Researcher: The binder covers a sheet of strands on a Clostridium phosphatidylinositol kinase, a surface rich in isoleucine and valine with lysines among them.

The target, possibly one domain of the protein, is: MTNNHIEDKEHTHKNEPHIHGGKYIGEKKDGKAHGEGTYLYKDGSKYVGQWKDDKMHGQGVHTWACGEKYIGQWENDDKHGYGIYTWPDGESYVGQWKNGIKYGDGIYTFSNGEKYIGEWKDDKIHGEGIYICEDGEKYIGTWEDDEAVSYKKI

The starting minibinder, 91 residues long, is: MRRKFDPRSSVNVRVALILIPLIENITGVTVTIDDTDDEDILVELLKKINDLIKEFENNPPIKEFLEAIMEVALRFASPDEVEKLEELLNQ

Modelled complex:
Amino acid sequence: MTNNHIEDKEHTHKNEPHIHGGKYIGEKKDGKAHGEGTYLYKDGSKYVGQWKDDKMHGQGVHTWACGEKYIGQWENDDKHGYGIYTWPDGESYVGQWKNGIKYGDGIYTFSNGEKYIGEWKDDKIHGEGIYICEDGEKYIGTWEDDEAVSYKKI
Amino acid sequence: MRRKFDPRSSVNVRVALILIPLIENITGVTVTIDDTDDEDILVELLKKINDLIKEFENNPPIKEFLEAIMEVALRFASPDEVEKLEELLNQ
Repeated sequence: MTNNHIEDKEHTHKNEPHIHGGKYIGEKKDGKAHGEGTYLYKDGSKYVGQWKDDKMHGQGVHTWACGEKYIGQWENDDKHGYGIYTWPDGESYVGQWKNGIKYGDGIYTFSNGEKYIGEWKDDKIHGEGIYICEDGEKYIGTWEDDEAVSYKKI
Repeated sequence: MRRKFDPRSSVNVRVALILIPLIENITGVTVTIDDTDDEDILVELLKKINDLIKEFENNPPIKEFLEAIMEVALRFASPDEVEKLEELLNQ
């Protein structure tokens, strides 16, 4: 490993507030999205899945106009629980989410084919894991805030 | 319990330990992998995912999730592991 800093993508899209309008097609309760439904955003983004009181909740798929996509669980309009996030350049994160933030255990694949398998905190690589470099060399160790703290080749 | 750092853990074992809970939670299907042969754990996982894709053919959101998981898991497979998988799928 020639660089201790890992350049994972720090931000994923959040949903637009409903103030910009859009079109909901699906089940309702007391005039609010509740149950299965689809929301079509003005910018071409889309959510297909479960709703609770006008909030994305449960299992759902969100596709952003830019080509980013999230497949997984939701709570209060935030990515939560287990899910897969993909970027149009081929990067991906598969793992746990809490309040829209990468958390717990996950697998990150970089656009150049490098990979990290391990722990996450606050959208950053943090804790124990394995990093696989582009040339296939593997490093096991600990990271803090996307920086390697200690590691060894395996 | 949170998975603990173990320098003797294989990449494939660690990948499976992350992916299996995701699959089980989203699909509701228990995933069991024969752990008597760690060399084949990724091949067995890939076979299970393939079977689940067929099982959920008529549930597009879950099928799409499983296809994405398959793509991620395949990035860890060696050429030999891909060959083993192809043999299992073509019986």

Modeller: The binder lays helices 1 and 3 across that sheet. All structures and outcomes here come from computation and interface scoring, with nothing measured in an experiment. Each variant is built on the best design so far, the incumbent, and compared with it.

Researcher: What comes of changing the binder's F to S at position 5 and V to S at position 72?

Modeller: The score is about level, so the incumbent stays. Loop residue 5 loses target I140, and S72 in helix 3 only grazes target V94 and I107, where valine rests against V94. Neither original contact seems essential.

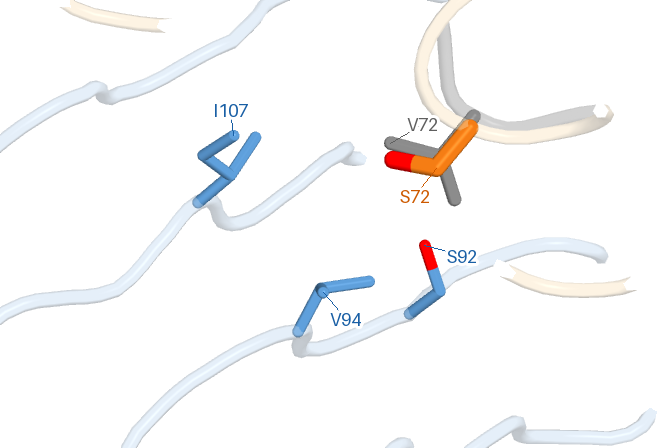
V to S at position 72, with the old side chain gray, the new one orange, and target S92, V94 and I107 blue. These views use one predicted model apiece and draw its polar contacts as dashes; the description keeps to bonds found in a majority of the models.

Researcher: And P to V at position 7 with I to S at position 18?

Modeller: That variant is far inferior by the score. I18 in helix 1 covers target D105, G106 and I107, whereas serine keeps only I107, and binder V15 loses target I117. Position 7 has no lasting contact either way, so the missing isoleucine is the likelier cause.

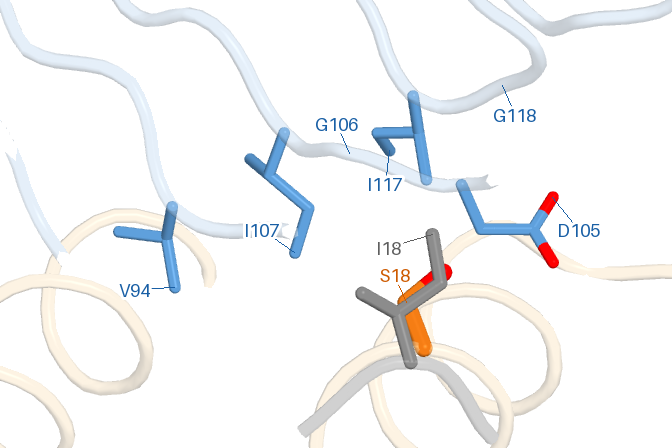
I to S at position 18, near target D105, G106 and I107.

Researcher: What about P to F at position 21, E to Q at position 64 and F to L at position 65?

Modeller: Together they are inferior by the score. Positions 21 and 65 keep their partners, but neutral Q64 gives up the salt bridge to target K69. Binder I18 and L22 also lose some packing. The lost charge may matter, though the changes cannot be separated.

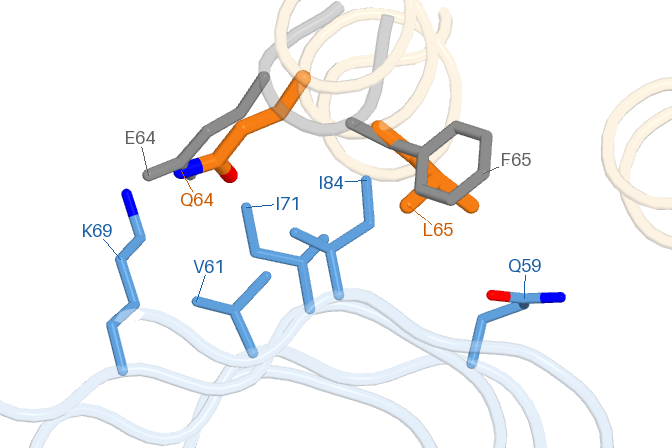
E to Q at position 64 and F to L at position 65, with target K69, I71 and I84.

Researcher: How do L to V at position 19 and N to G at position 25 fare?

Modeller: By the score, the pair is inferior. The shorter V19 scarcely reaches target I107. G25 hydrogen-bonds to target Q73 through its backbone but lacks asparagine's contact with Y82, and binder V15 loses target I117. Thinner packing along helix 1 is a plausible reason.

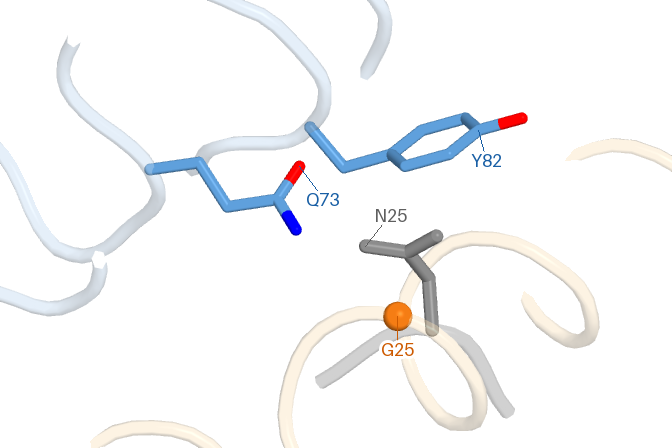
N to G at position 25, beside target Q73 and Y82.

Researcher: What follows from P to N at position 21 and P to M at position 61?

Modeller: This variant is superior by the score and becomes the incumbent. P61 in helix 3 only brushes target I71, while the long, flexible methionine lies against target Q59, G60 and V61. That new patch probably outweighs N21's lighter touch on target Y82 and binder N25's lost hydrogen bond to target Q73.

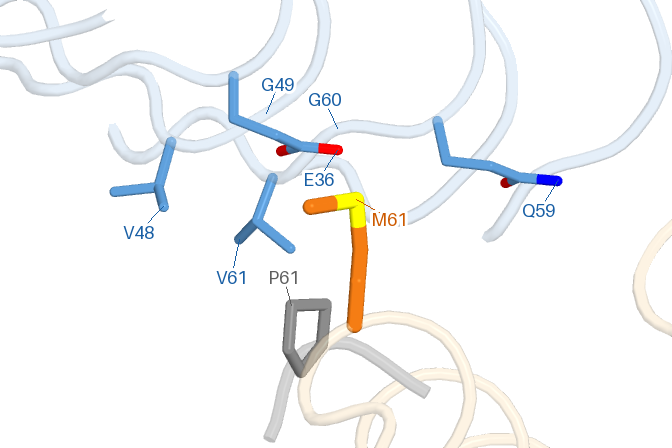
P to M at position 61, with target Q59, G60 and V61.

Researcher: And M to H at position 1 with F to L at position 76?

Modeller: The result is far inferior by the score. F76 in helix 3 sits among target I107, K115, I117 and I132. Leucine instead meets I130, I132 and K138, and the binder shifts on the sheet. Position 1 holds no stable contact, which points to the loss of the ring.

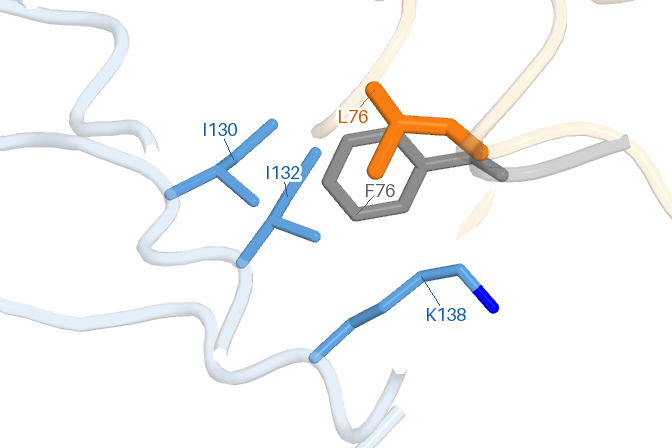
F to L at position 76, with the old binder overlaid on the new pose, near target I130, I132 and K138.

Researcher: What of R to S at position 2 and E to K at position 64?

Modeller: They are inferior by the score, by a wide margin. In the incumbent, R2 forms a salt bridge with target D105, and E64 with target K69. Both vanish, and K64 puts a positive charge beside K69. Repulsion probably compounds the lost attraction.

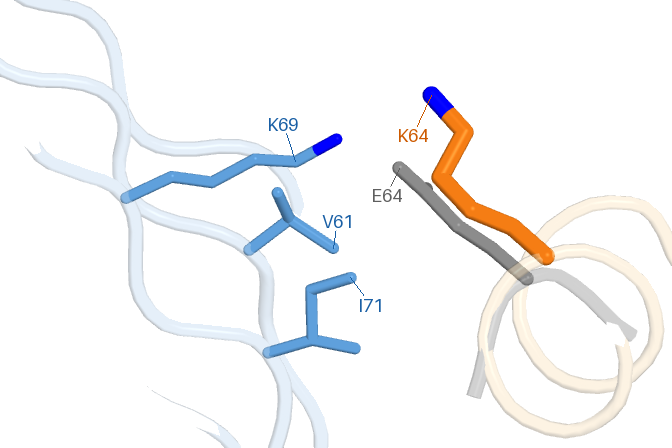
E to K at position 64, beside target V61, K69 and I71.

Researcher: How about N to D at position 21 and A to R at position 68?

Modeller: The score hardly moves, and neither change is kept. D21 rests more fully on target Y82, while R68 trades alanine's faint contact with target I71 and I84 for a like charge near K69. The effects may cancel.

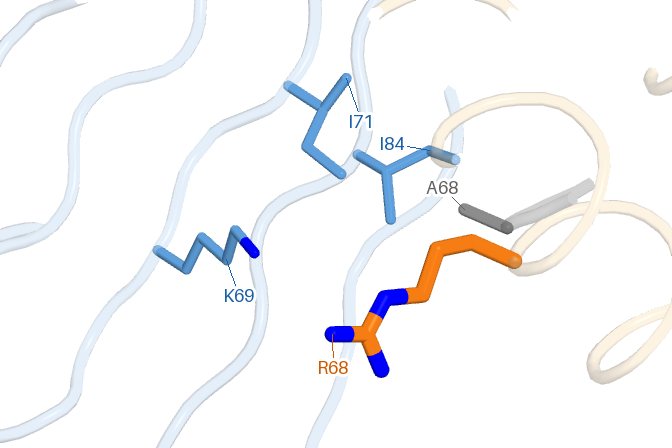
A to R at position 68, near target K69, I71 and I84.

Researcher: What happens with F to H at position 5 and F to V at position 76?

Modeller: By the score, this is far inferior. Of the ring's target partners, valine retains only K115, and new contacts elsewhere on helix 3 come with other losses. Position 5 has no regular partner in either design, so valine is probably too small to bridge the target's isoleucines.

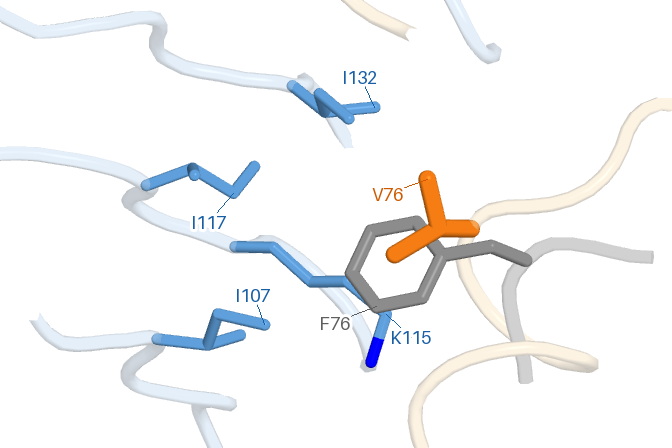
F to V at position 76, with target I107, K115, I117 and I132.

Researcher: Where do V to A at position 15 and R to E at position 75 leave the design?

Modeller: About even by the score, so the incumbent stands. A15 in helix 1 only grazes target I107 and I117, which valine rests against. E75 in helix 3 exchanges arginine's hydrogen bonds to target S92 and T109 for a salt bridge with target K115. That charge pair may offset the thinner packing, including binder V11's lost contact with target I132.

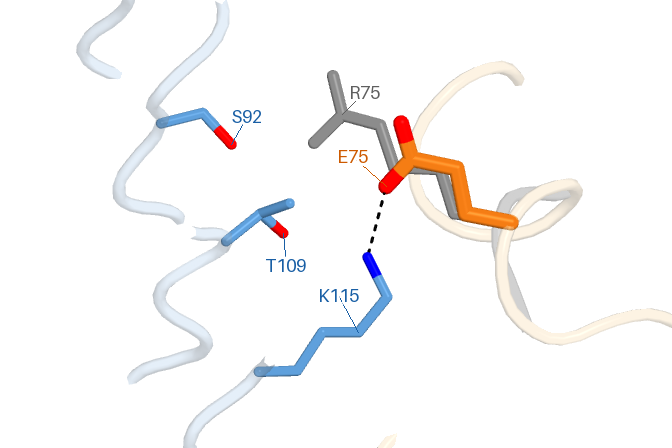
R to E at position 75, with target S92, T109 and K115.

Researcher: And F to H at position 5 with I to Y at position 18?

Modeller: That combination is inferior by the score. Tyrosine keeps target D105 and I107 and adds G106, I117 and G118, while position 5 remains unengaged. The contacts do not explain the decline.

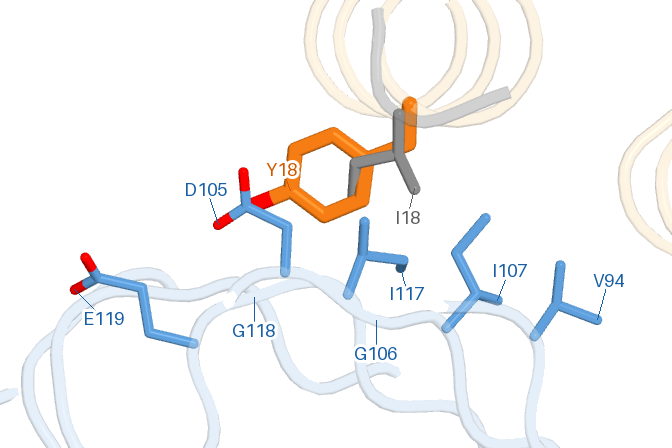
I to Y at position 18, near target D105, G106, I107, I117 and G118.

Researcher: What do P to A at position 7 and A to L at position 68 give?

Modeller: A variant superior by the score, so both carry forward. L68 presses on target I71 and I84, which alanine hardly reaches, and A7 picks up target I154, although binder I69 loses target I84. A larger nonpolar side chain plausibly suits those isoleucines, but either change could contribute.

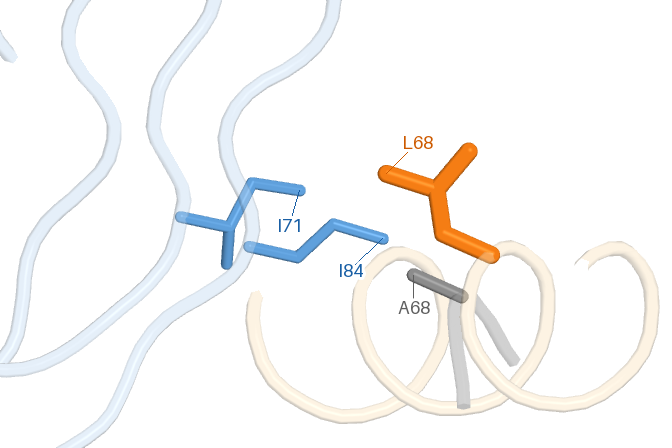
A to L at position 68, beside target I71 and I84.

Researcher: What about L to A at position 22, D to S at position 35 and R to S at position 75?

Modeller: The trio is superior by the score and makes the new incumbent. A22 keeps target Y82 but releases V94 and G95. S75 gives up arginine's hydrogen bond to target S92 and its contact with T109, merely skimming K115. Position 35 has no settled contact. Elsewhere, binder L19 gains target V94, E64 adds packing against target K69, and L68 exchanges target I71 for T86. Smaller side chains may let the helices settle differently, but the contacts give no clear explanation.

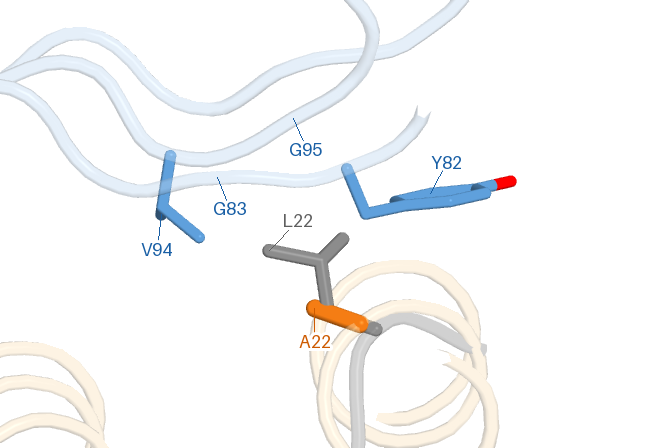
L to A at position 22, with target Y82, V94 and G95.

Researcher: And A to S at position 7, E to Q at position 64 and F to P at position 76?

Modeller: These prove inferior by the score. Q64 replaces the salt bridge to target K69 with a hydrogen bond, and P76, a residue that tends to disrupt helices, holds only target K115. Position 7 just brushes target I140 either way, so the helix 3 changes are the likelier causes.

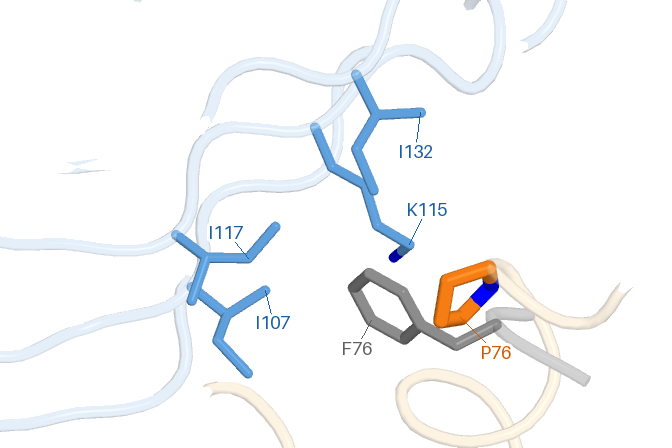
F to P at position 76, near target I107, K115, I117 and I132.

Researcher: How do R to K at position 2 and L to T at position 19 compare?

Modeller: They roughly tie with the incumbent, which stays. R2 has no lasting contact in this design, and K2 only skims target Y82 and Q96. The smaller, polar T19 loses target V94 and scarcely meets I107, apparently at little cost.

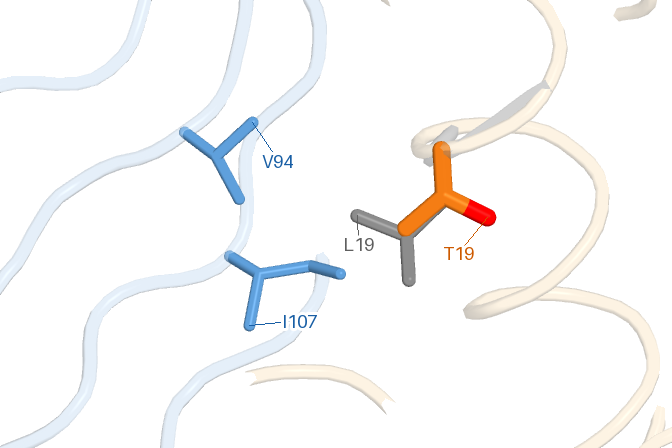
L to T at position 19, beside target V94 and I107.

Researcher: Which design is best overall?

Modeller: The one that adds A7, N21, A22, S35, M61, L68 and S75. It is far superior to the start by the score, and its interface is predicted with confidence.

Its sequence is: MRRKFDARSSVNVRVALILINAIENITGVTVTIDSTDDEDILVELLKKINDLIKEFENNPMIKEFLELIMEVALSFASPDEVEKLEELLNQ

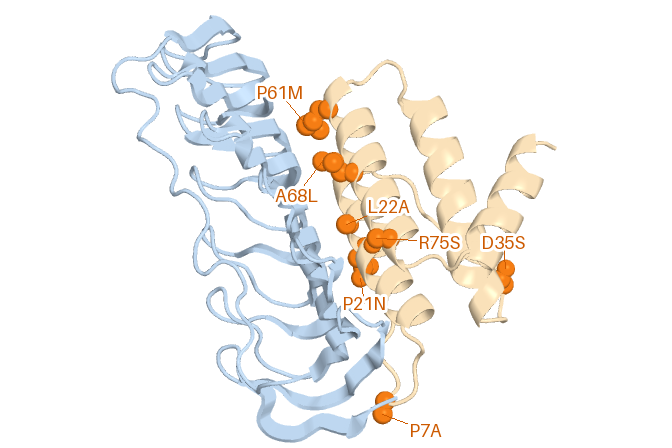
The final complex, with the target pale blue, the binder pale orange, and side chains that differ from the start as orange spheres.

Researcher: What does this target want from a binder?

Modeller: The predictions favor two helices presenting well-fitted nonpolar side chains to the sheet, though every change comes with others, so individual roles are inferred. They favor a phenylalanine ring at binder position 76 among target I107, K115, I117 and I132, isoleucine at 18 over target D105 to I107, and a negative charge at 64 facing target K69. Methionine at 61 and leucine at 68 appear to extend the packing, while small residues suit 22 and 75 in combination. The predictions argue against smaller side chains at 76, serine or tyrosine at 18, and a neutral or especially a positive residue at 64.